Engineer: The target is the REM-1 domain of human Rhophilin-1: DSLTQIQCGQLQSRRAQIHQQIDKELQMRTGAENLYRATSNNRVRETVALELSYVNSNLQLLKEELEELSGGVDP

The starting nanobody, numbered sequentially along its chain, is: EVQLLESGGGEVQPGGSLRLSCAASGFALSDMATSWYRQAPGKQREWVSTIRSDGRTYYAESVKGRFTISRDNAKNTLYLQMSSLRAEDTAVYYCAAAFFLIASIDYDDESYYYYWGQGTLVTVKP

Predicted starting complex, target first:
């Protein structure tokens, strides 16, 4: 059934896009955490804390979208 | 792990040109704000240029019109094309990366960069 094959390919493409986005967010989180721990500048620390909040929120949304596609493997 | 490796430094006559390279591994340069800094003997390190993830470029006034920052995403390499070089451009040049500067416009503040290369020396002979 070609319609079923098209729908399956679309779901797998969306899962792959979400995984790539999650990988990017995790990389950004690692960079922000490294700067947070290393800096002695309170202004920089406050900026990084805000960035971490955005990254963690984005990660949560991406994980929820992956779960809603049903059968997505949680990374 | 994130690594940044500069190359291309050397000696050049006034008015000459050099191209610096910064090879990156452990992350995609297209996802980052990346910058060149330089430090002349006895001076504080100063910002030279930034290229943002979206490709926008910014330059210190002292180098505008003479230096061009660019990025080759396929090679994951940052470049600084320097021309019309002057004695005051003599310095160790560093590349630096910041994973979150999409939300910040303080790209000339080195306090926002965690990842740095070891530097490459540029000497403009008098």
């Amino acid at each position: 059934d070609s319609l079923t094959q098209i729908q399956c390919g679309q779901l797998q493409s969306r899962r792959a896009q979400i995984h790539q986005q999650i990988d990017k967010e995790l990389q950004m989180r690692t960079g922000a955490e490294n700067l947070y721990r290393a800096t002695s500048n309170n202004r920089v620390r406050e900026t990084v804390a805000l960035e971490l909040s955005y990254v963690n929120s984005n990660l949560q949304l991406l994980k929820e979208e992956l779960e809603e596609l049903s059968g997505g493997v949680d990374p | 792990e994130v690594q940044l490796l500069e190359s291309g430094g050397g000696e050049v006559q006034p008015g000459g040109s050099l191209r610096l390279s910064c090879a990156a591994s452990g992350f995609a340069l297209s996802d980052m704000a990346t910058s060149w800094y330089r430090q002349a003997p006895g001076k504080q390190r100063e910002w030279v240029s930034t290229i943002r993830s979206d490709g926008r470029t910014y330059y210190a006034e002292s180098v505008k019109g003479r230096f061009t920052i660019s990025r080759d995403n396929a090679k994951n390499t940052l470049y600084l094309q320097m021309s019309s070089l002057r004695a005051e451009d003599t310095a160790v040049y560093y590349c630096a990366a910041a994973f979150f500067l999409i939300a910040s416009i303080d790209y000339d503040d080195e306090s926002y960069y965690y990842y740095w290369g070891q530097g490459t020396l540029v000497t403009v002979k008098p």

Analyst: All structures and binding effects here are computed estimates, untested by experiment.

Engineer: Does swapping the binder's alanine 103 to aspartate, isoleucine 105 to alanine and tyrosine 114 to histidine strengthen binding?

Analyst: No, predicted binding weakens sharply. In the starting CDR3 loop, Ala103 rests against target Glu51, Tyr114 covers target Asn34, Leu35 and Ala38, and Ile105 has no stable contact. The new design cannot be placed reliably, so repulsion between Asp103 and Glu51 is only a possible cause.

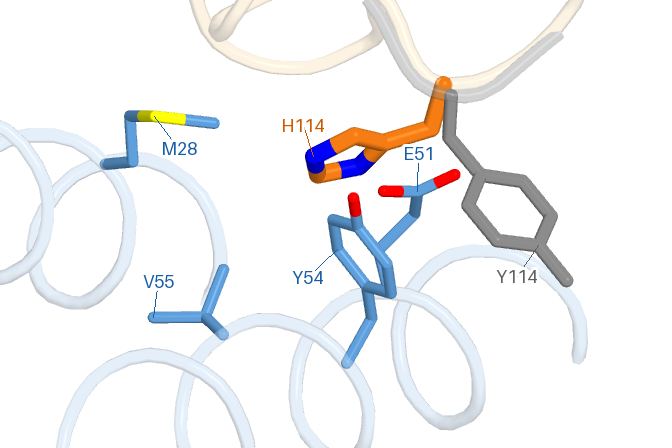
Tyrosine 114 to histidine, with the old binder overlaid on the new pose, shows the old side chain in gray, the new in orange, and target Met28, Glu51, Tyr54 and Val55 in blue. The close-ups each come from a single predicted structure, whose polar contacts are dashed; a bond that most other predictions lack is treated as absent in the text.

Engineer: Would phenylalanine 99 to valine, leucine 101 to arginine and serine 111 to aspartate help or hurt?

Analyst: They help greatly in the predictions, and this becomes the baseline. Phe99 lay against target Gln27, Met28 and Gly31, while the smaller Val99 sits over Gly31 and Ala32. Unlike the uninvolved leucine, Arg101 forms a salt bridge with target Glu25 and a backbone hydrogen bond to Glu51. Asp111 hydrogen-bonds to target Asn41, which serine only grazed. Bonds to target Arg43 are lost, and no single swap can claim the gain.

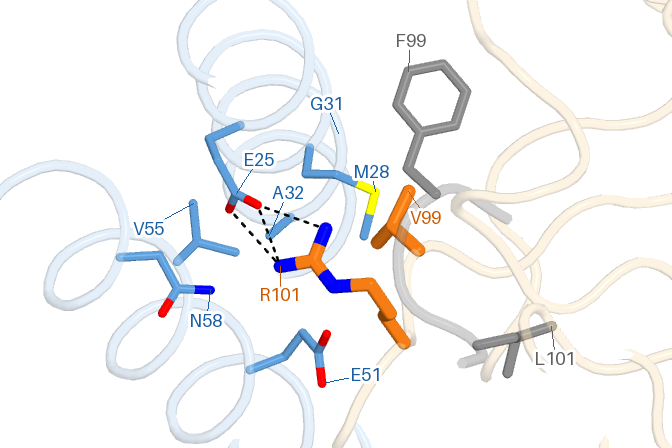
Phenylalanine 99 to valine and leucine 101 to arginine are shown with target Glu25, Gly31, Ala32 and Glu51.

Engineer: I only have budget for improvements. Does valine 99 to glutamine with aspartate 111 to threonine qualify?

Analyst: It doesn't; modelled binding falls steeply. Thr111 keeps the hydrogen bond to target Asn41, but Gln99 trades target Ala32 for Met28, and binder Tyr114 and Tyr115 lose some packing. A longer, polar side chain probably fits poorly against this small nonpolar patch of helix.

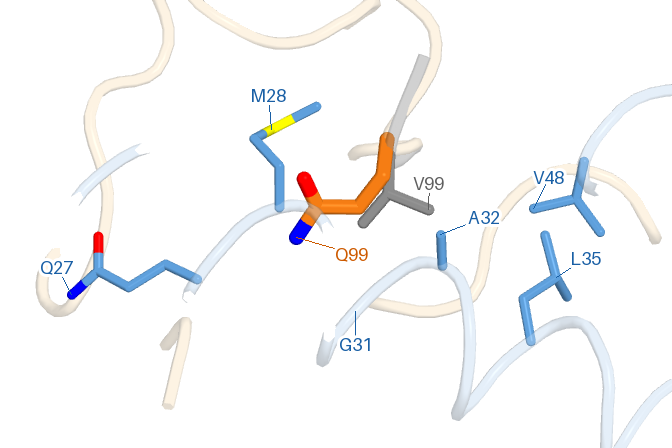
Valine 99 to glutamine is shown with target Met28, Gly31 and Ala32.

Engineer: Do leucine 29 to valine, isoleucine 102 to phenylalanine and tyrosine 114 to histidine improve binding, or are they a liability?

Analyst: They're a predicted liability. Binder position 29 has no lasting contact either way, and Phe102 extends the packing from target Tyr54 to Glu51 and Val55. However, His114 keeps only target Leu35, and its neighbour Tyr115 lets go of target Gly31 and Asn34. Those losses may outweigh the added packing.

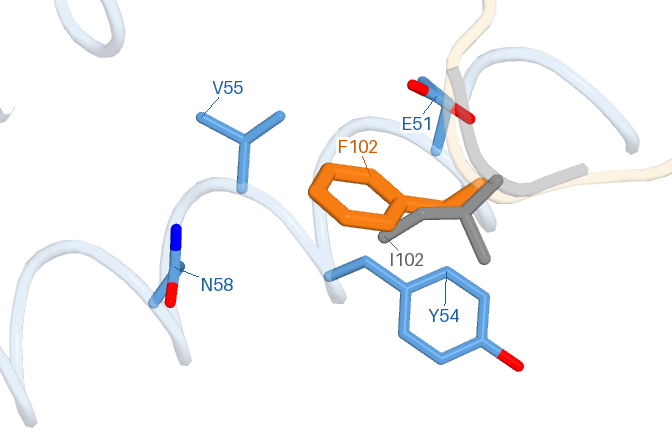
Isoleucine 102 to phenylalanine appears beside target Glu51, Tyr54 and Val55.

Engineer: Classify valine 99 to lysine for affinity: enhancing, neutral or detrimental?

Analyst: Strongly detrimental, as modelled. Lys99 leaves target Gly31 and Ala32 for Met28. Binder Phe100 loses target Leu35, and binder Ile102 loses target Glu51 and Tyr54. The long, charged chain apparently cannot fit where valine sat and disturbs the adjoining loop.

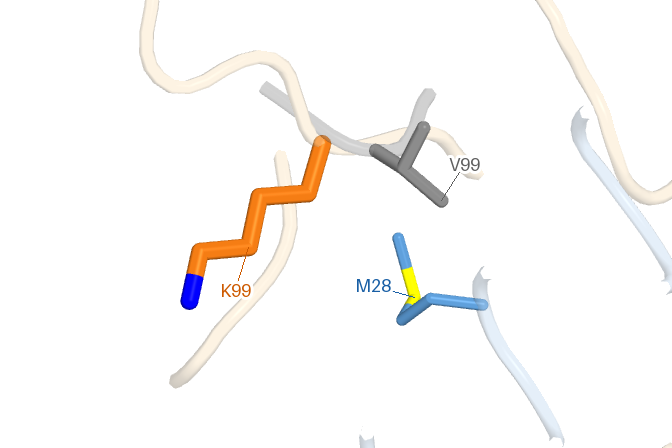
Valine 99 to lysine is shown near target Met28, with the old binder overlaid on the new pose.

Engineer: Do alanine 28 to glutamine and serine 104 to asparagine give stronger binding than the baseline?

Analyst: No; expected binding is about the same, so the baseline stays. Binder position 28 goes from grazing target Gln27 to grazing Lys24, and position 104 only brushes target Thr47 either way. Both side chains seem too peripheral to matter much.

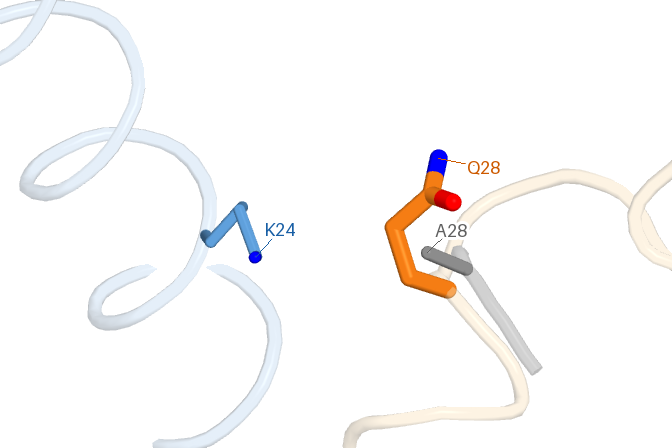
Alanine 28 to glutamine appears beside target Lys24.

Engineer: Would valine 99 to proline help or hurt the interaction?

Analyst: It's predicted to help slightly, and it joins the baseline. Pro99 keeps valine's contacts with target Gly31 and Ala32 and adds Leu35, though binder Tyr115 loses its hydrogen bond to target Asn34. A compact nonpolar ring plausibly suits the shallow surface that glycine and alanine leave on a helix.

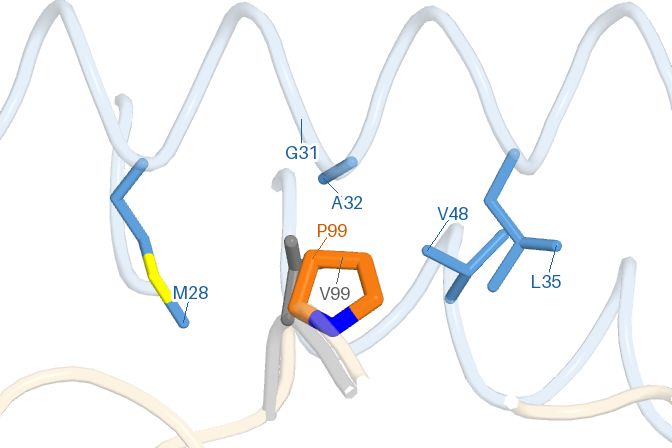
Valine 99 to proline is shown with target Gly31, Ala32 and Leu35.

Engineer: Does serine 104 to threonine with aspartate 111 to valine earn a place in my budget?

Analyst: It doesn't; computed binding is flat. Thr104 still only skims target Thr47. Val111 gives up the hydrogen bond to target Asn41 for nonpolar contact with Val44, while binder Asp109 regains a salt bridge to target Arg43. The exchanges may cancel out.

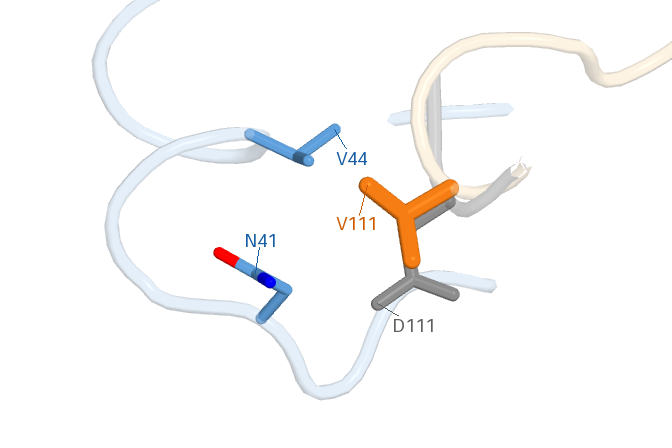
Aspartate 111 to valine appears with target Asn41 and Val44.

Engineer: Are phenylalanine 100 to histidine, arginine 101 to isoleucine and tyrosine 112 to valine an improvement or a liability?

Analyst: A severe liability, by prediction. In the baseline, Phe100 lies against target Leu35, Thr47, Val48 and Glu51, Arg101 pairs with target Glu25, and Tyr112 covers target Val44 and Thr47. Losing hydrophobic bulk and a charge pair together could explain it, but there is no dependable pose to show which matters most.

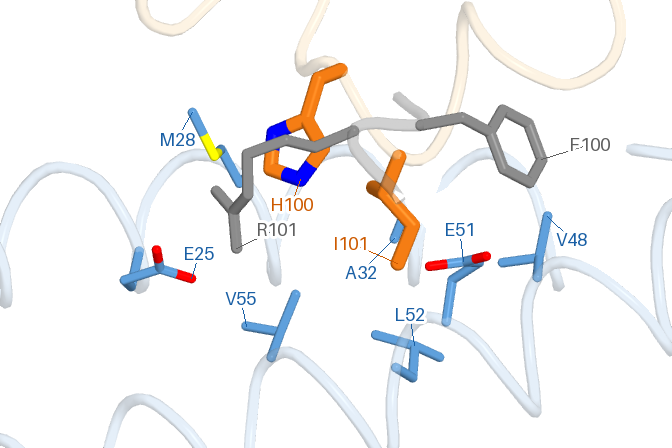
Arginine 101 to isoleucine and phenylalanine 100 to histidine are shown with target Glu25, Met28, Val48 and Glu51.

Engineer: How would you classify aspartate 31 to isoleucine with isoleucine 102 to arginine?

Analyst: Enhancing for predicted affinity, and both carry forward. In CDR1, Ile31 replaces a salt bridge to target Lys24 with packing against Lys24, Gln27 and Met28, while binder Phe27 and Ala28 engage target Gln27. Arg102 keeps isoleucine's backbone hydrogen bond to target Glu51 and its contact with Tyr54. Closer CDR1 packing is a plausible cause, though neither swap is isolated.

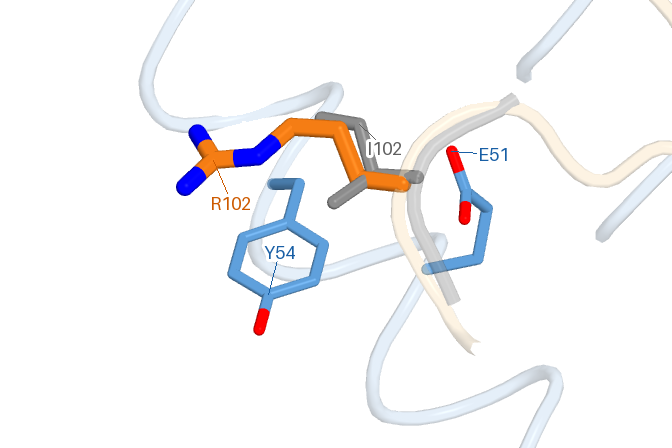
Isoleucine 102 to arginine appears beside target Glu51 and Tyr54.

Engineer: Does alanine 103 to arginine bring stronger binding than this baseline?

Analyst: No; modelled binding roughly matches it. Alanine made a backbone hydrogen bond to target Glu51, whereas Arg103 forms a salt bridge with it and leans on target Thr47 and Leu50. Binder Arg102 loses its own backbone bond to Glu51, perhaps offsetting the gain.

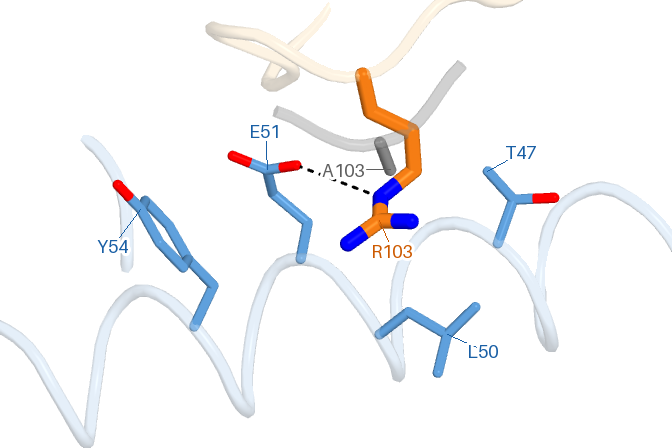
Alanine 103 to arginine is shown with target Thr47, Leu50 and Glu51.

Engineer: Would proline 99 to arginine with arginine 102 to isoleucine help or hurt?

Analyst: They're expected to hurt badly. Arg99 abandons target Gly31, Ala32 and Leu35, pairing with Glu25 but approaching the positive Lys24. The binder shifts, and Ile102 touches target Leu50 instead of Glu51 and Tyr54. Earlier baselines accommodated Ile102, so the bulky Arg99 is the likelier cause.

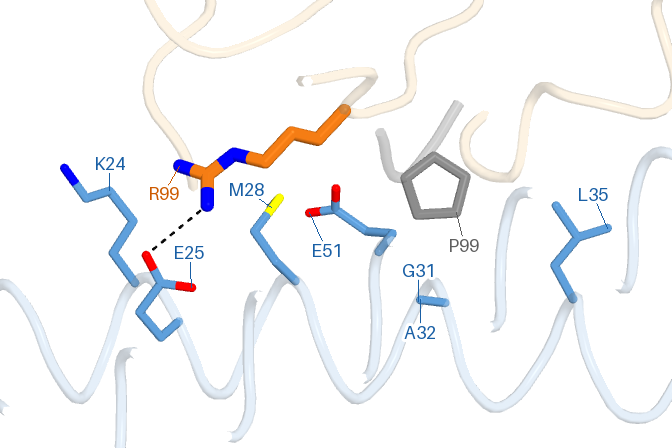
Proline 99 to arginine appears among target Lys24, Glu25, Met28, Gly31 and Glu51.

Engineer: If I pay only for gains, does arginine 102 to asparagine with alanine 103 to asparagine qualify?

Analyst: It doesn't; predicted binding stays level. Asn102 loses arginine's hold on target Glu51 and Tyr54, while Asn103 maintains a hydrogen bond to Glu51 and binder Arg101 gains a salt bridge to it. That glutamate seems able to change partners at little cost.

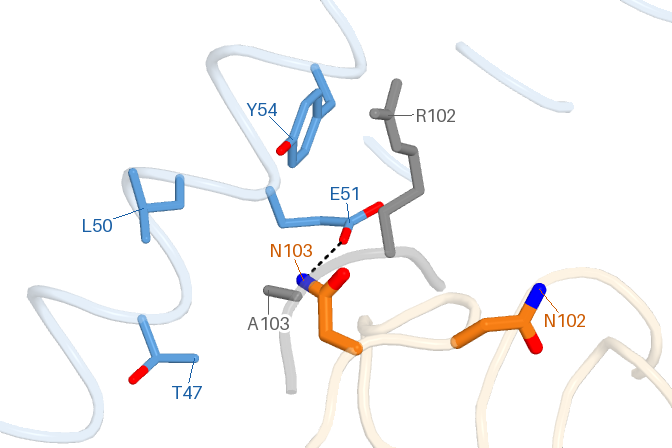
Arginine 102 and alanine 103, each swapped to asparagine, are shown with target Thr47, Glu51 and Tyr54.

Engineer: Does phenylalanine 27 to glutamine with tyrosine 112 to glutamine improve binding, or is it a liability?

Analyst: It's a large computed liability. The binder's new Gln27 still touches target Gln27 and adds a hydrogen bond to its backbone. Gln112 merely brushes target Leu35 and Val44, where tyrosine covered Val44 and Thr47. Binder Ile31, Met32 and Phe100 also lose contacts, suggesting that one or both rings support the surrounding packing.

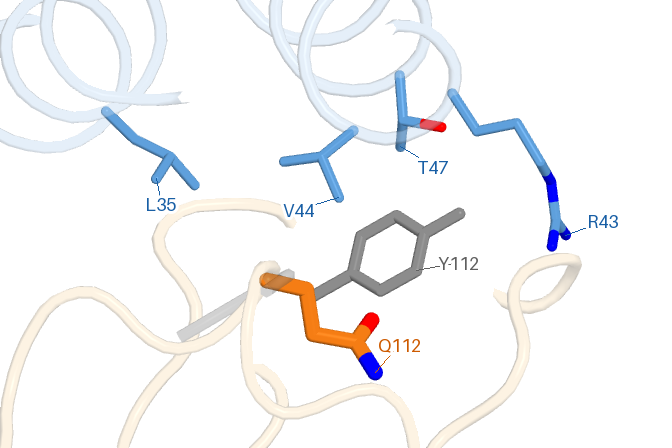
Tyrosine 112 to glutamine appears beside target Leu35, Val44 and Thr47.

Engineer: Is proline 99 to valine enhancing, neutral or detrimental on this baseline?

Analyst: Neutral for modelled affinity, so proline stays. Here valine reaches the same target residues, Gly31, Ala32 and Leu35. Proline's earlier edge was slight, and being compact and nonpolar seems to matter more than having a ring.

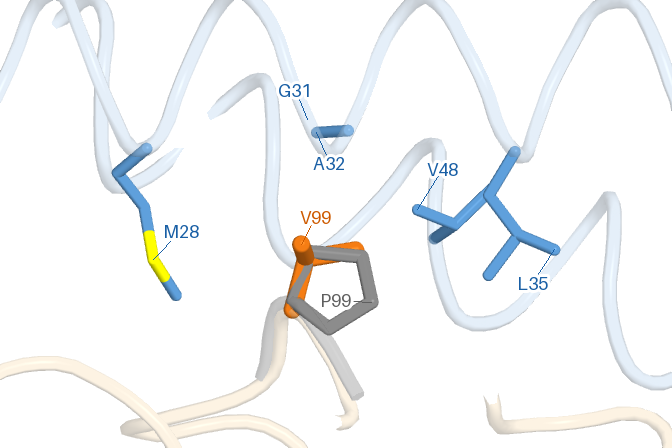
Proline 99 to valine is shown with target Gly31, Ala32 and Leu35.

Engineer: Do isoleucine 31 to aspartate and tyrosine 114 to histidine strengthen binding?

Analyst: No, predicted binding weakens. Asp31 recovers the salt bridge to target Lys24 but gives up isoleucine's packing, and binder Phe27 and Ala28 release target Gln27. His114 keeps target Asn34 and Leu35 but loses Ala38. Either swap could contribute.

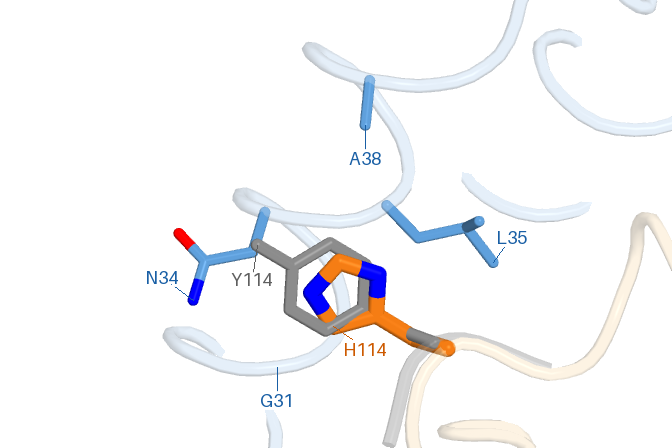
Tyrosine 114 to histidine appears beside target Asn34, Leu35 and Ala38.

Engineer: Which design ranks highest overall?

Analyst: The one that differs from the start by Ile31, Pro99, Arg101, Arg102 and Asp111, with far better predicted binding: EVQLLESGGGEVQPGGSLRLSCAASGFALSIMATSWYRQAPGKQREWVSTIRSDGRTYYAESVKGRFTISRDNAKNTLYLQMSSLRAEDTAVYYCAAAPFRRASIDYDDEDYYYYWGQGTLVTVKP

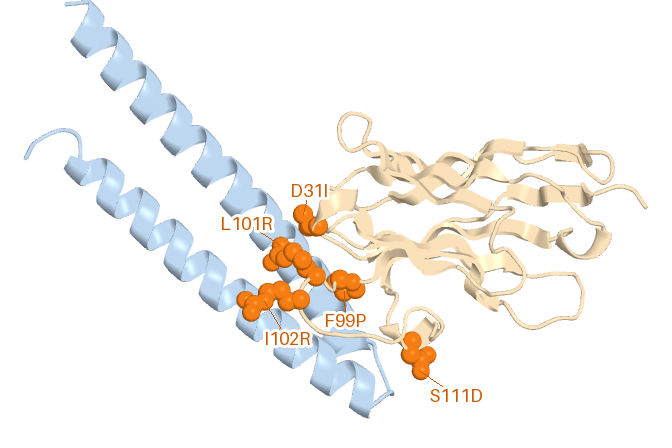
The final complex shows the target in pale blue, the binder in pale orange and the side chains that differ from the start as orange spheres.

Engineer: What does this target want from a binder?

Analyst: The predictions most clearly favor a compact nonpolar residue, proline or valine, at binder position 99, over target Gly31 and Ala32. Around it they favor aromatic packing on the helices: Phe100 on target Leu35 and Val48, Tyr112 on target Val44 and Thr47, and Tyr114 and Tyr115 around target Asn34. They also favor Arg101 facing target Glu25, and nonpolar Phe27, Ile31 and Met32 along target Lys24, Gln27 and Met28. Beyond position 99, these preferences rest on contacts and combined swaps.

Binder positions 28, 102, 103, 104 and 111 tolerate some change. The predictions argue against long polar or charged side chains at 99, and against replacing the interface aromatics with smaller or more polar residues, even when a new hydrogen bond or salt bridge appears.